Client: A cysteine sits at the end of a helix in the site on my target, the tRNA(fMet)-specific endonuclease VapC. My design is an 83-residue minibinder.

Target sequence: MIAVDTNVLLRYLLEPIDARNPAWQATAAVETIHSADTVFLSDIVLAETEWVLETAFELNKAEIHRALKQLTCNTRFYFEDWNALQCALMDYNEYANVDFSDCLIARRANSKGAKTLYSFESRKKLGALPVVTTLVKP

Starting binder: KRRRILLFRFDVKVKTDKPEHKEKIKELLEKLEAAVKEDLKEDIEVKTDDDYFEGSVEIDDDDPNYDKYQDIFEKINQIIRSQ

A model of the two together, with the target as the first chain:
């Protein structure tokens, strides 16, 4: 098993003709990932990848969801918790006002046995998630 | 026309000796092969013999078939990653 960082994963996801994805780096990322039986992708790498796709590449939520979702559908990738990740991606896609990293925080906490995640985020944002409880002013 | 930015690489490589898994994975990969031939006019190399199963497709981020291919690969991964 190998692991890759965010920049290697980005070179794997992006078109090799984009100036932000040099051809030699795209080729190296593909060859490295495809040569391994198993490639570990940490939650931190996935969350950073989402942030870079949104901020540097200006992708919308639906495009980013597709990019991350397809990684979960590739058998070579090994994740910290595949089921929690699937739930987080589902929440991210269903709720317009939630960030992917927050969805992952909530679902990973629930997967570890937390009954709920307490948050200051409103019930119209992260508090809309069934595994989240919004802290409110008394 | 929007410039394409993302590539989607769907890829399965699986070894299993469980008869129920082999039957379902074979069915899903044959469905993928037929779909790719119809949708993309491409013949993809699919392996569905013995205990080894393999299939892949690469599409651009504007391909209307994303959801269809994603669904097939997700079902295979649910079988493999189930307890």
């Amino acid at each position: 098993m190998i692991a890759v960082d965010t920049n290697v994963l980005l070179r794997y996801l992006l078109e090799p003709i984009d100036a932000r994805n040099p051809a030699w780096q795209a080729t190296a990322a593909v060859e490295t990932i495809h040569s391994a039986d198993t490639v570990f992708l940490s939650d931190i790498v996935l969350a950073e990848t989402e942030w870079v796709l949104e901020t540097a590449f200006e992708l919308n939520k639906a495009e980013i969801h597709r990019a991350l979702k397809q990684l979960t559908c590739n058998t070579r990738f090994y994740f910290e918790d595949w089921n929690a990740l699937q739930c987080a991606l589902m929440d991210y896609n269903e709720y317009a006002n939630v960030d992917f990293s927050d969805c992952l925080i909530a679902r990973r906490a629930n997967s570890k046995g937390a009954k709920t995640l307490y948050s200051f985020e409103s019930r119209k944002k992260l508090g809309a998630l069934p595994v989240v409880t919004t802290l409110v002013k008394p | 026309k929007r410039r394409r930015i993302l590539l989607f690489r769907f890829d399965v490589k699986v070894k299993t000796d469980k008869p129920e898994h082999k039957e379902k994975i074979k069915e899903l990969l044959e469905k993928l092969e037929a779909a790719v031939k119809e949708d993309l006019k491409e013949d993809i190399e699919v392996k569905t013999d013995d205990d080894y199963f393999e299939g892949s497709v690469e599409i651009d981020d504007d391909d209307p078939n994303y959801d269809k291919y994603q669904d097939i690969f997700e079902k295979i991964n649910q079988i493999i990653r189930s307890q």

Consultant: That is the target's Cys73. The binder's second helix lies against it, while its first strand hydrogen bonds to the target backbone nearby. Every structure and binding outcome we discuss is computed, not measured.

Client: Are Ile5 to Arg, in the binder's opening loop, and Leu7 to Ile, in its first strand, deleterious to binding?

Consultant: No, together they are predicted to be advantageous. Both positions keep their backbone hydrogen bonds to target Glu15 and Leu13. Arg5 trades packing against target Leu59 for a hydrogen bond to the backbone of target Phe57. That may help, though neither mutation is tested alone. Both enter the parent sequence, our best design so far.

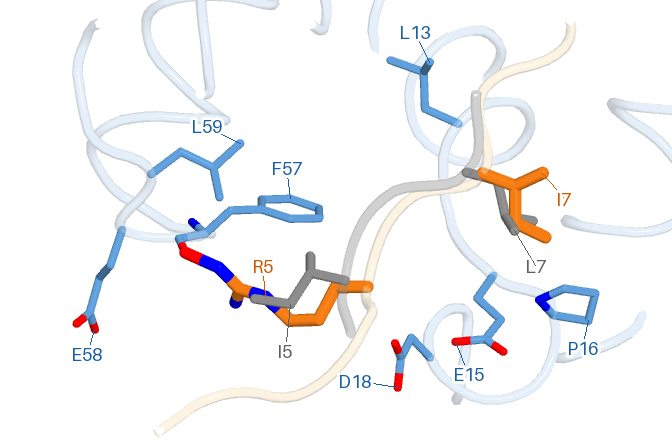
Ile5 to Arg and Leu7 to Ile, with old side chains gray, new ones orange, and target residues, including Leu13, Glu15 and Phe57, blue. Throughout, dashed lines are the polar contacts of just the one model drawn; only those that persist from model to model count as bonds in the text.

Client: Do the loop mutations Arg5 to Gln and Asp62 to Gln undermine the parent sequence?

Consultant: No, the variant is predicted to keep pace, so the parent stays. Gln5 loses the bond to target Phe57 but keeps its backbone bond to target Glu15, suggesting that arginine is dispensable. Position 62 only grazes the target either way.

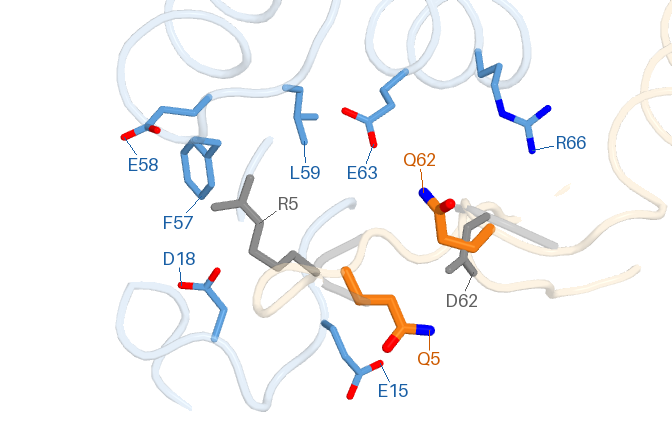
Arg5 to Gln and Asp62 to Gln, with target Glu15, Phe57, Glu63 and Arg66.

Client: What should I expect from Glu74 to Asp and Asn77 to Met, in the second helix?

Consultant: Probably improved binding, and both are carried forward. Asp74 retains the salt bridge to target Lys69. Met77 gives up a hydrogen bond to the backbone of target Cys73, but packs against target Thr75 as well as Cys73 and Trp82. Binder Asp11 and Phe73 also gain contacts with that cysteine. Flexible, nonpolar methionine plausibly suits this patch, but the credit belongs to the pair.

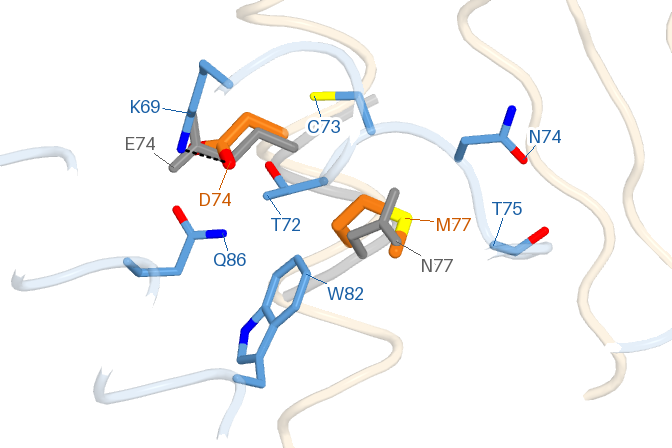
Glu74 to Asp and Asn77 to Met, with target Lys69, Cys73, Thr75 and Trp82.

Client: Which binds more strongly, the parent sequence or a variant with Arg9 to Pro and Met77 to Glu?

Consultant: The parent, by a large predicted margin. In the strand, Arg9 hydrogen bonds to target Tyr12, Gln70 and Asn74; proline, which has no backbone NH, keeps only the Asn74 bond. Glu77 preserves the helix's packing and adds a bond to the backbone of target Thr75, but a charge beside target Trp82 may also be costly.

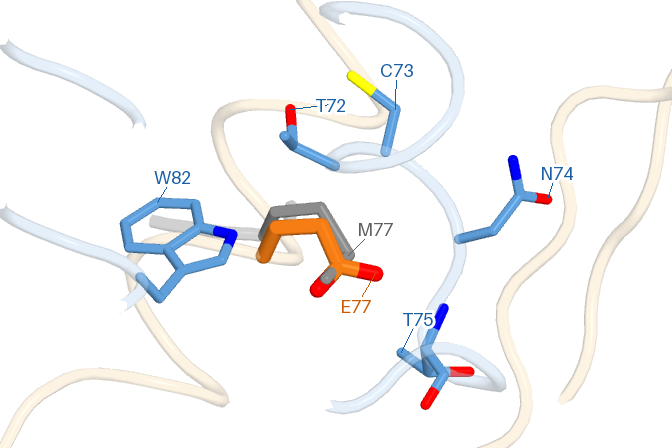
Met77 to Glu, with target Cys73, Thr75 and Trp82.

Client: Are Val12 to Leu in the strand and Asp67 to Asn in the second helix deleterious?

Consultant: Yes, the prediction is worse. Leu12 rests against target Thr75 as valine does, and position 67 has no lasting contact in either form. Binder Met77 loses touch with target Cys73, but the contacts offer no clear cause.

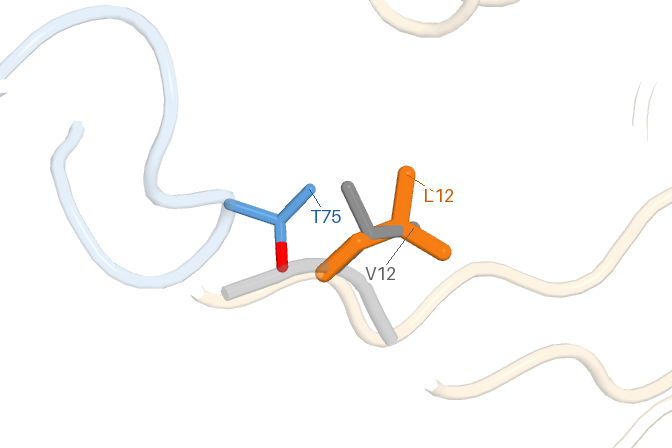
Val12 to Leu, with target Thr75.

Client: Do Leu6 to Met and Ile7 to Val undermine what the parent does well?

Consultant: No, modelled binding holds level, and the parent stands. In the loop, Met6 keeps target Leu13 and Leu14 and also reaches Leu59 and Ala67. Val7 loses target Pro16 but retains its backbone bond to Leu13. Wider hydrophobic contact brings no evident net gain.

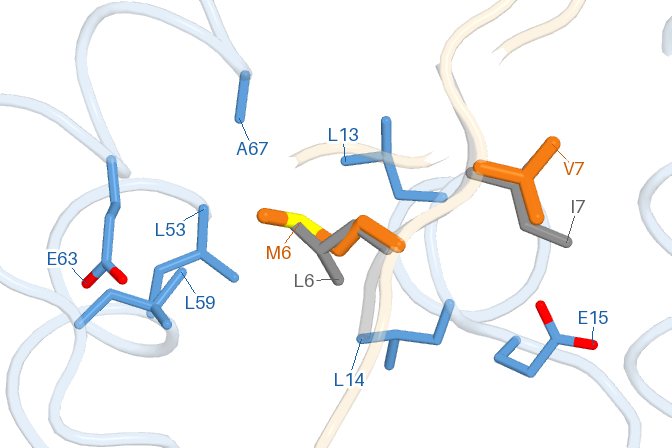
Leu6 to Met and Ile7 to Val, with target Leu13, Leu14, Leu59 and Ala67.

Client: What is the expected outcome of Phe8 to Trp in the strand and Arg81 to Gln in the second helix?

Consultant: Probably unchanged binding. Trp8 still covers target Ala67 and Gln70, exchanging Arg66 for Leu13, while Gln81 lies against target Trp82 as arginine does. Both positions seem to allow some variety.

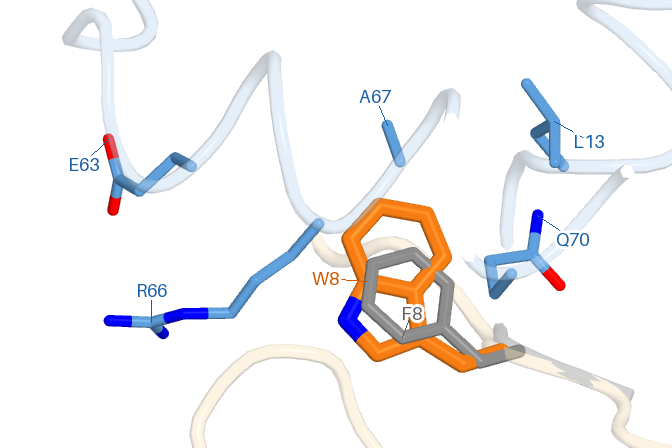
Phe8 to Trp, with target Leu13, Arg66, Ala67 and Gln70.

Client: How does Leu6 to Ala with Phe8 to Tyr rank against the parent sequence?

Consultant: The parent is predicted to bind more strongly. Ala6 scarcely reaches target Leu13 and Leu14, and binder Arg3 and Arg4 lose contacts too. Tyr8 keeps phenylalanine's partners. Lost hydrophobic packing is the likelier cause, although the new hydroxyl could contribute.

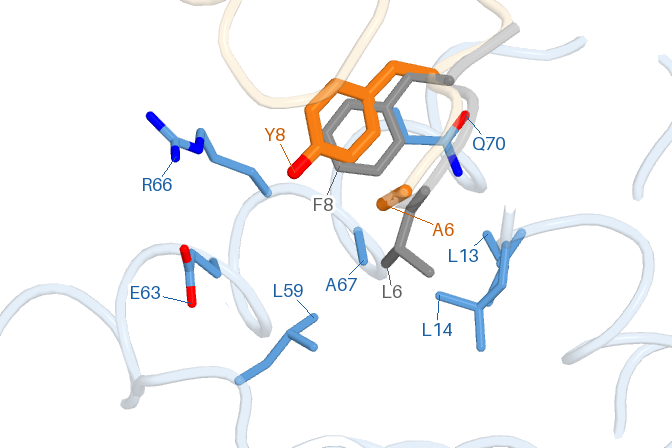
Leu6 to Ala and Phe8 to Tyr, with target Leu13, Leu14, Arg66 and Gln70.

Client: Is it deleterious to combine Asp63 to Leu, in a loop, with Asp74 to Glu?

Consultant: Yes, according to the prediction. Position 63 goes from brushing target Arg66 to having no stable partner, and Glu74 keeps the salt bridge to target Lys69. Binder Met77 loses target Trp82, which may matter, but neither mutation's own contacts explain the decline.

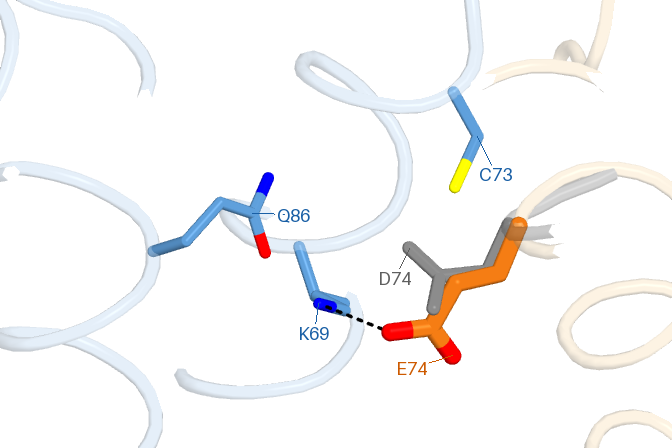
Asp74 to Glu, with target Lys69, Cys73 and Gln86.

Client: Does Arg5 to Gln with Ile7 to Val undermine the parent?

Consultant: No, it is expected to keep pace. The backbone bonds to target Glu15 and Leu13 persist, although binder Arg3 and Arg4 shed some contacts. Positions 5 and 7 appear to work largely through their main chain.

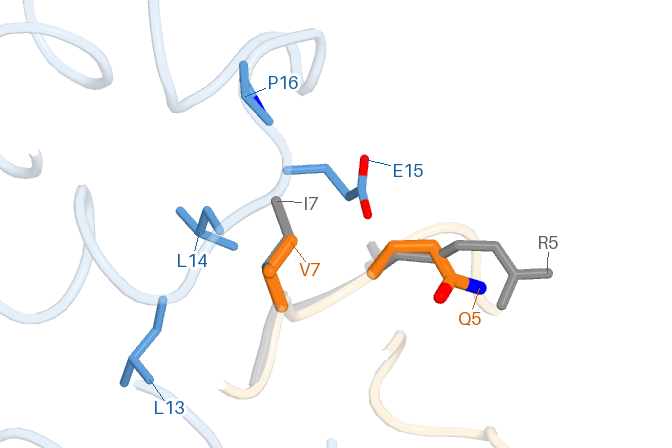
Arg5 to Gln and Ile7 to Val, with target Leu13, Glu15 and Pro16.

Client: What do you expect from Phe8 to Arg and Val12 to Tyr, both in the strand?

Consultant: Greatly diminished binding is predicted. Arg8 bonds to the backbone of target Glu63, but forfeits the ring's packing against target Arg66, Ala67 and Gln70 and puts a positive charge near Arg66. Tyr12 loses valine's contact with target Thr75. Repulsion at one position and excess bulk at the other could both contribute.

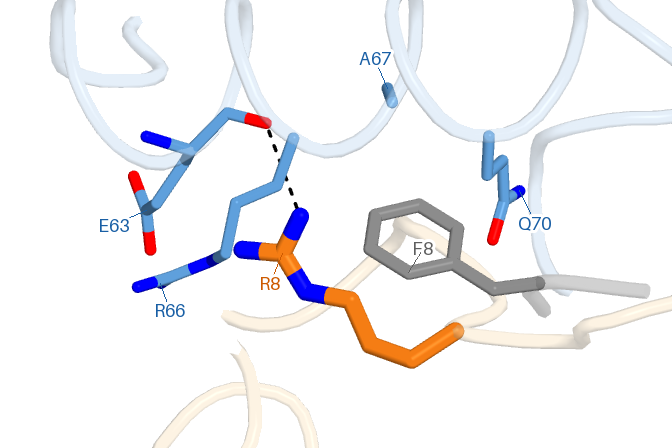
Phe8 to Arg, with target Glu63, Arg66, Ala67 and Gln70.

Client: Which is stronger, the parent or Arg4 to His with Tyr66 to His?

Consultant: Neither; their predictions look equivalent. In the loop, His4 loses a salt bridge to target Asp18, but replaces a like-charge approach to target Arg20 with a hydrogen bond, perhaps an even trade. In the helix, His66 still leans on target Arg66, without tyrosine's bond to its backbone.

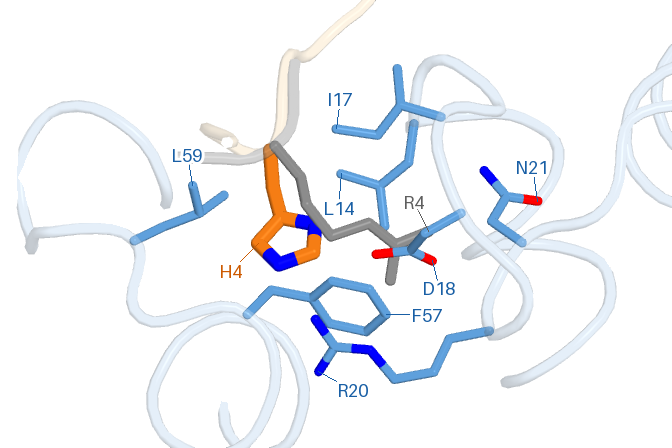
Arg4 to His, with target Asp18, Arg20 and Phe57.

Client: Are Phe8 to Ile and the loop mutation Asp61 to Asn deleterious?

Consultant: No, they are computed to be neutral. Ile8 loses target Ala67 but holds Arg66 and Gln70, so a ring may be unnecessary. Asn61 keeps its backbone bond to target Arg66 and adds packing there and on target Glu63, which could mask a small loss.

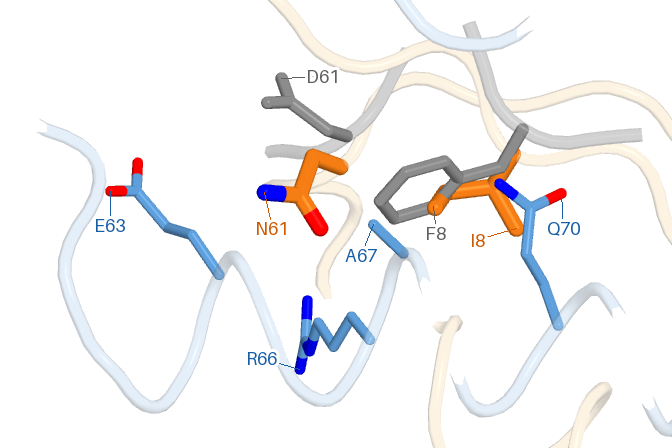
Phe8 to Ile and Asp61 to Asn, with target Glu63, Arg66 and Gln70.

Client: Do Asp11 to Glu, in the strand, and Tyr66 to Lys undermine the parent sequence?

Consultant: No, predicted binding is about the same, and neither is adopted. Glu11 keeps the salt bridge to target Arg76 and the backbone bond to Thr75, losing the one to Cys73. Lys66 still touches target Arg66, but drops a hydrogen bond and brings a like charge close, apparently at little net cost.

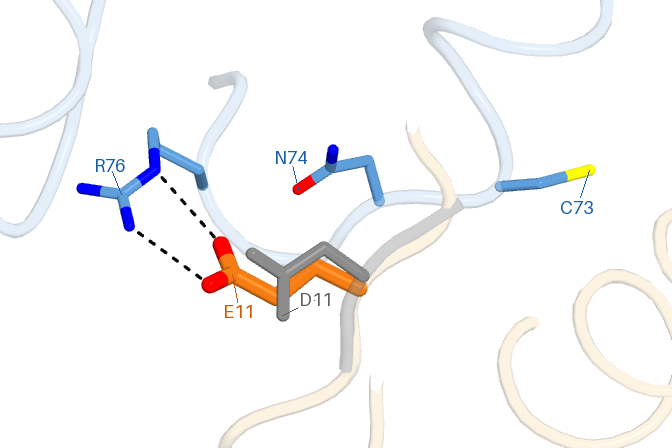
Asp11 to Glu, with target Cys73, Asn74 and Arg76.

Client: What is the expected outcome of Arg4 to Ser and Arg81 to Lys?

Consultant: Probably no change in binding. Ser4 replaces arginine's packing and salt bridge with hydrogen bonds to target Asp18 and Arg20, so a small polar residue seems sufficient. Lys81 maintains the contact with target Trp82.

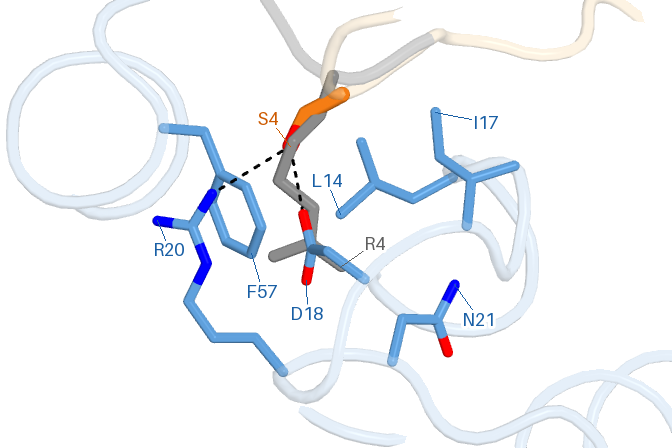
Arg4 to Ser, with target Asp18, Arg20 and Phe57.

Client: How does Arg9 to Pro with Asp74 to Ser rank against the parent?

Consultant: The parent is modelled as the stronger binder. Pro9 only skims target Tyr12, Gln70 and Asn74, losing the hydrogen bonds to them. Ser74 holds target Lys69 by a hydrogen bond in place of a salt bridge. Both proline variants fare poorly, which points to the disrupted strand, though neither isolates it.

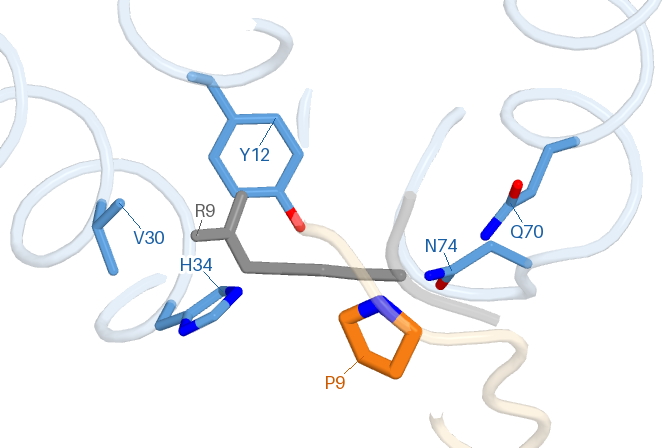
Arg9 to Pro, with target Tyr12, Gln70 and Asn74.

Client: Is Asp11 to Glu deleterious alongside Gln70 to Met, in the binder's second helix?

Consultant: No, the pair is predicted to be advantageous, and both are kept. Glu11 preserves the backbone bonds to target Cys73 and Thr75 and the salt bridge to Arg76. Met70 lies against target Lys69 as glutamine does, and binder Met77 gains contact with target Asn74. Methionine may better suit lysine's hydrocarbon stem, but such similar contacts leave the cause uncertain.

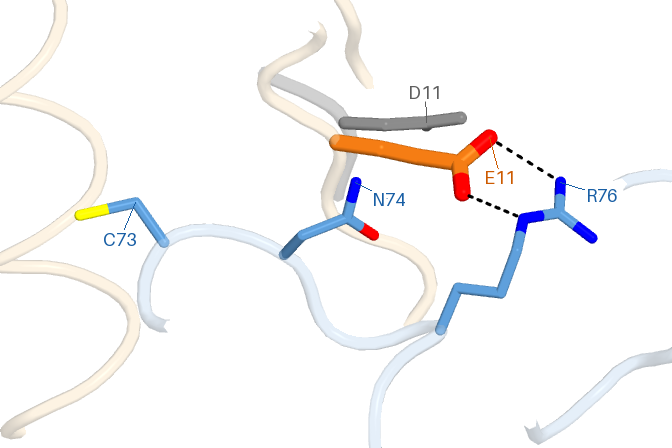
Asp11 to Glu, beside target Cys73, Asn74 and Arg76.

Client: Which design is best overall?

Consultant: That last variant, which is predicted to be far better than the start and has a confidently modelled interface. It carries Ile5 to Arg, Leu7 to Ile, Asp11 to Glu, Gln70 to Met, Glu74 to Asp and Asn77 to Met.

Final binder: KRRRRLIFRFEVKVKTDKPEHKEKIKELLEKLEAAVKEDLKEDIEVKTDDDYFEGSVEIDDDDPNYDKYMDIFDKIMQIIRSQ

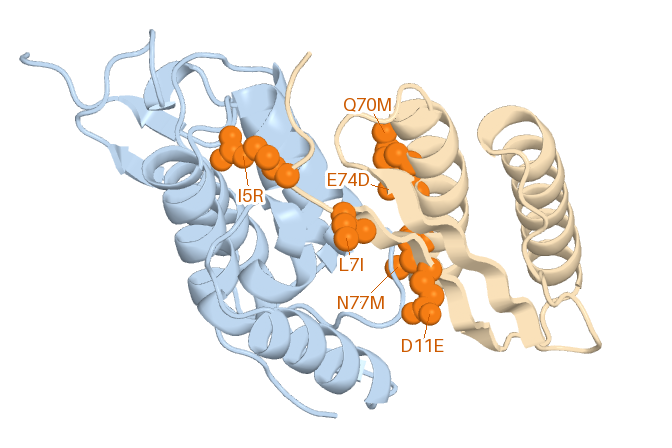
The whole final complex, with the target pale blue, the binder pale orange, and side chains that differ from the start as orange spheres.

Client: So what does this target want from a binder?

Consultant: The predictions favor an extended segment whose backbone, at binder positions 5, 7, 9, 11 and 13, hydrogen bonds to the target from Glu15 and Leu13 across to Cys73 and Thr75. Along it, they favor leucine or methionine at 6, a sizeable hydrophobic residue at 8, valine at 12, and an acid at 11 facing target Arg76.

On the binder's second helix, they favor methionine at 70 and aspartate at 74 beside target Lys69, and methionine at 77 against target Cys73 and Trp82. Binder positions 4, 5 and 81 accept several polar side chains.

Because the mutations come in pairs, the warnings are inferences. Chiefly, avoid proline at binder position 9, arginine at 8 and alanine at 6, and be wary of bulkier residues at 12 or a charge at 77.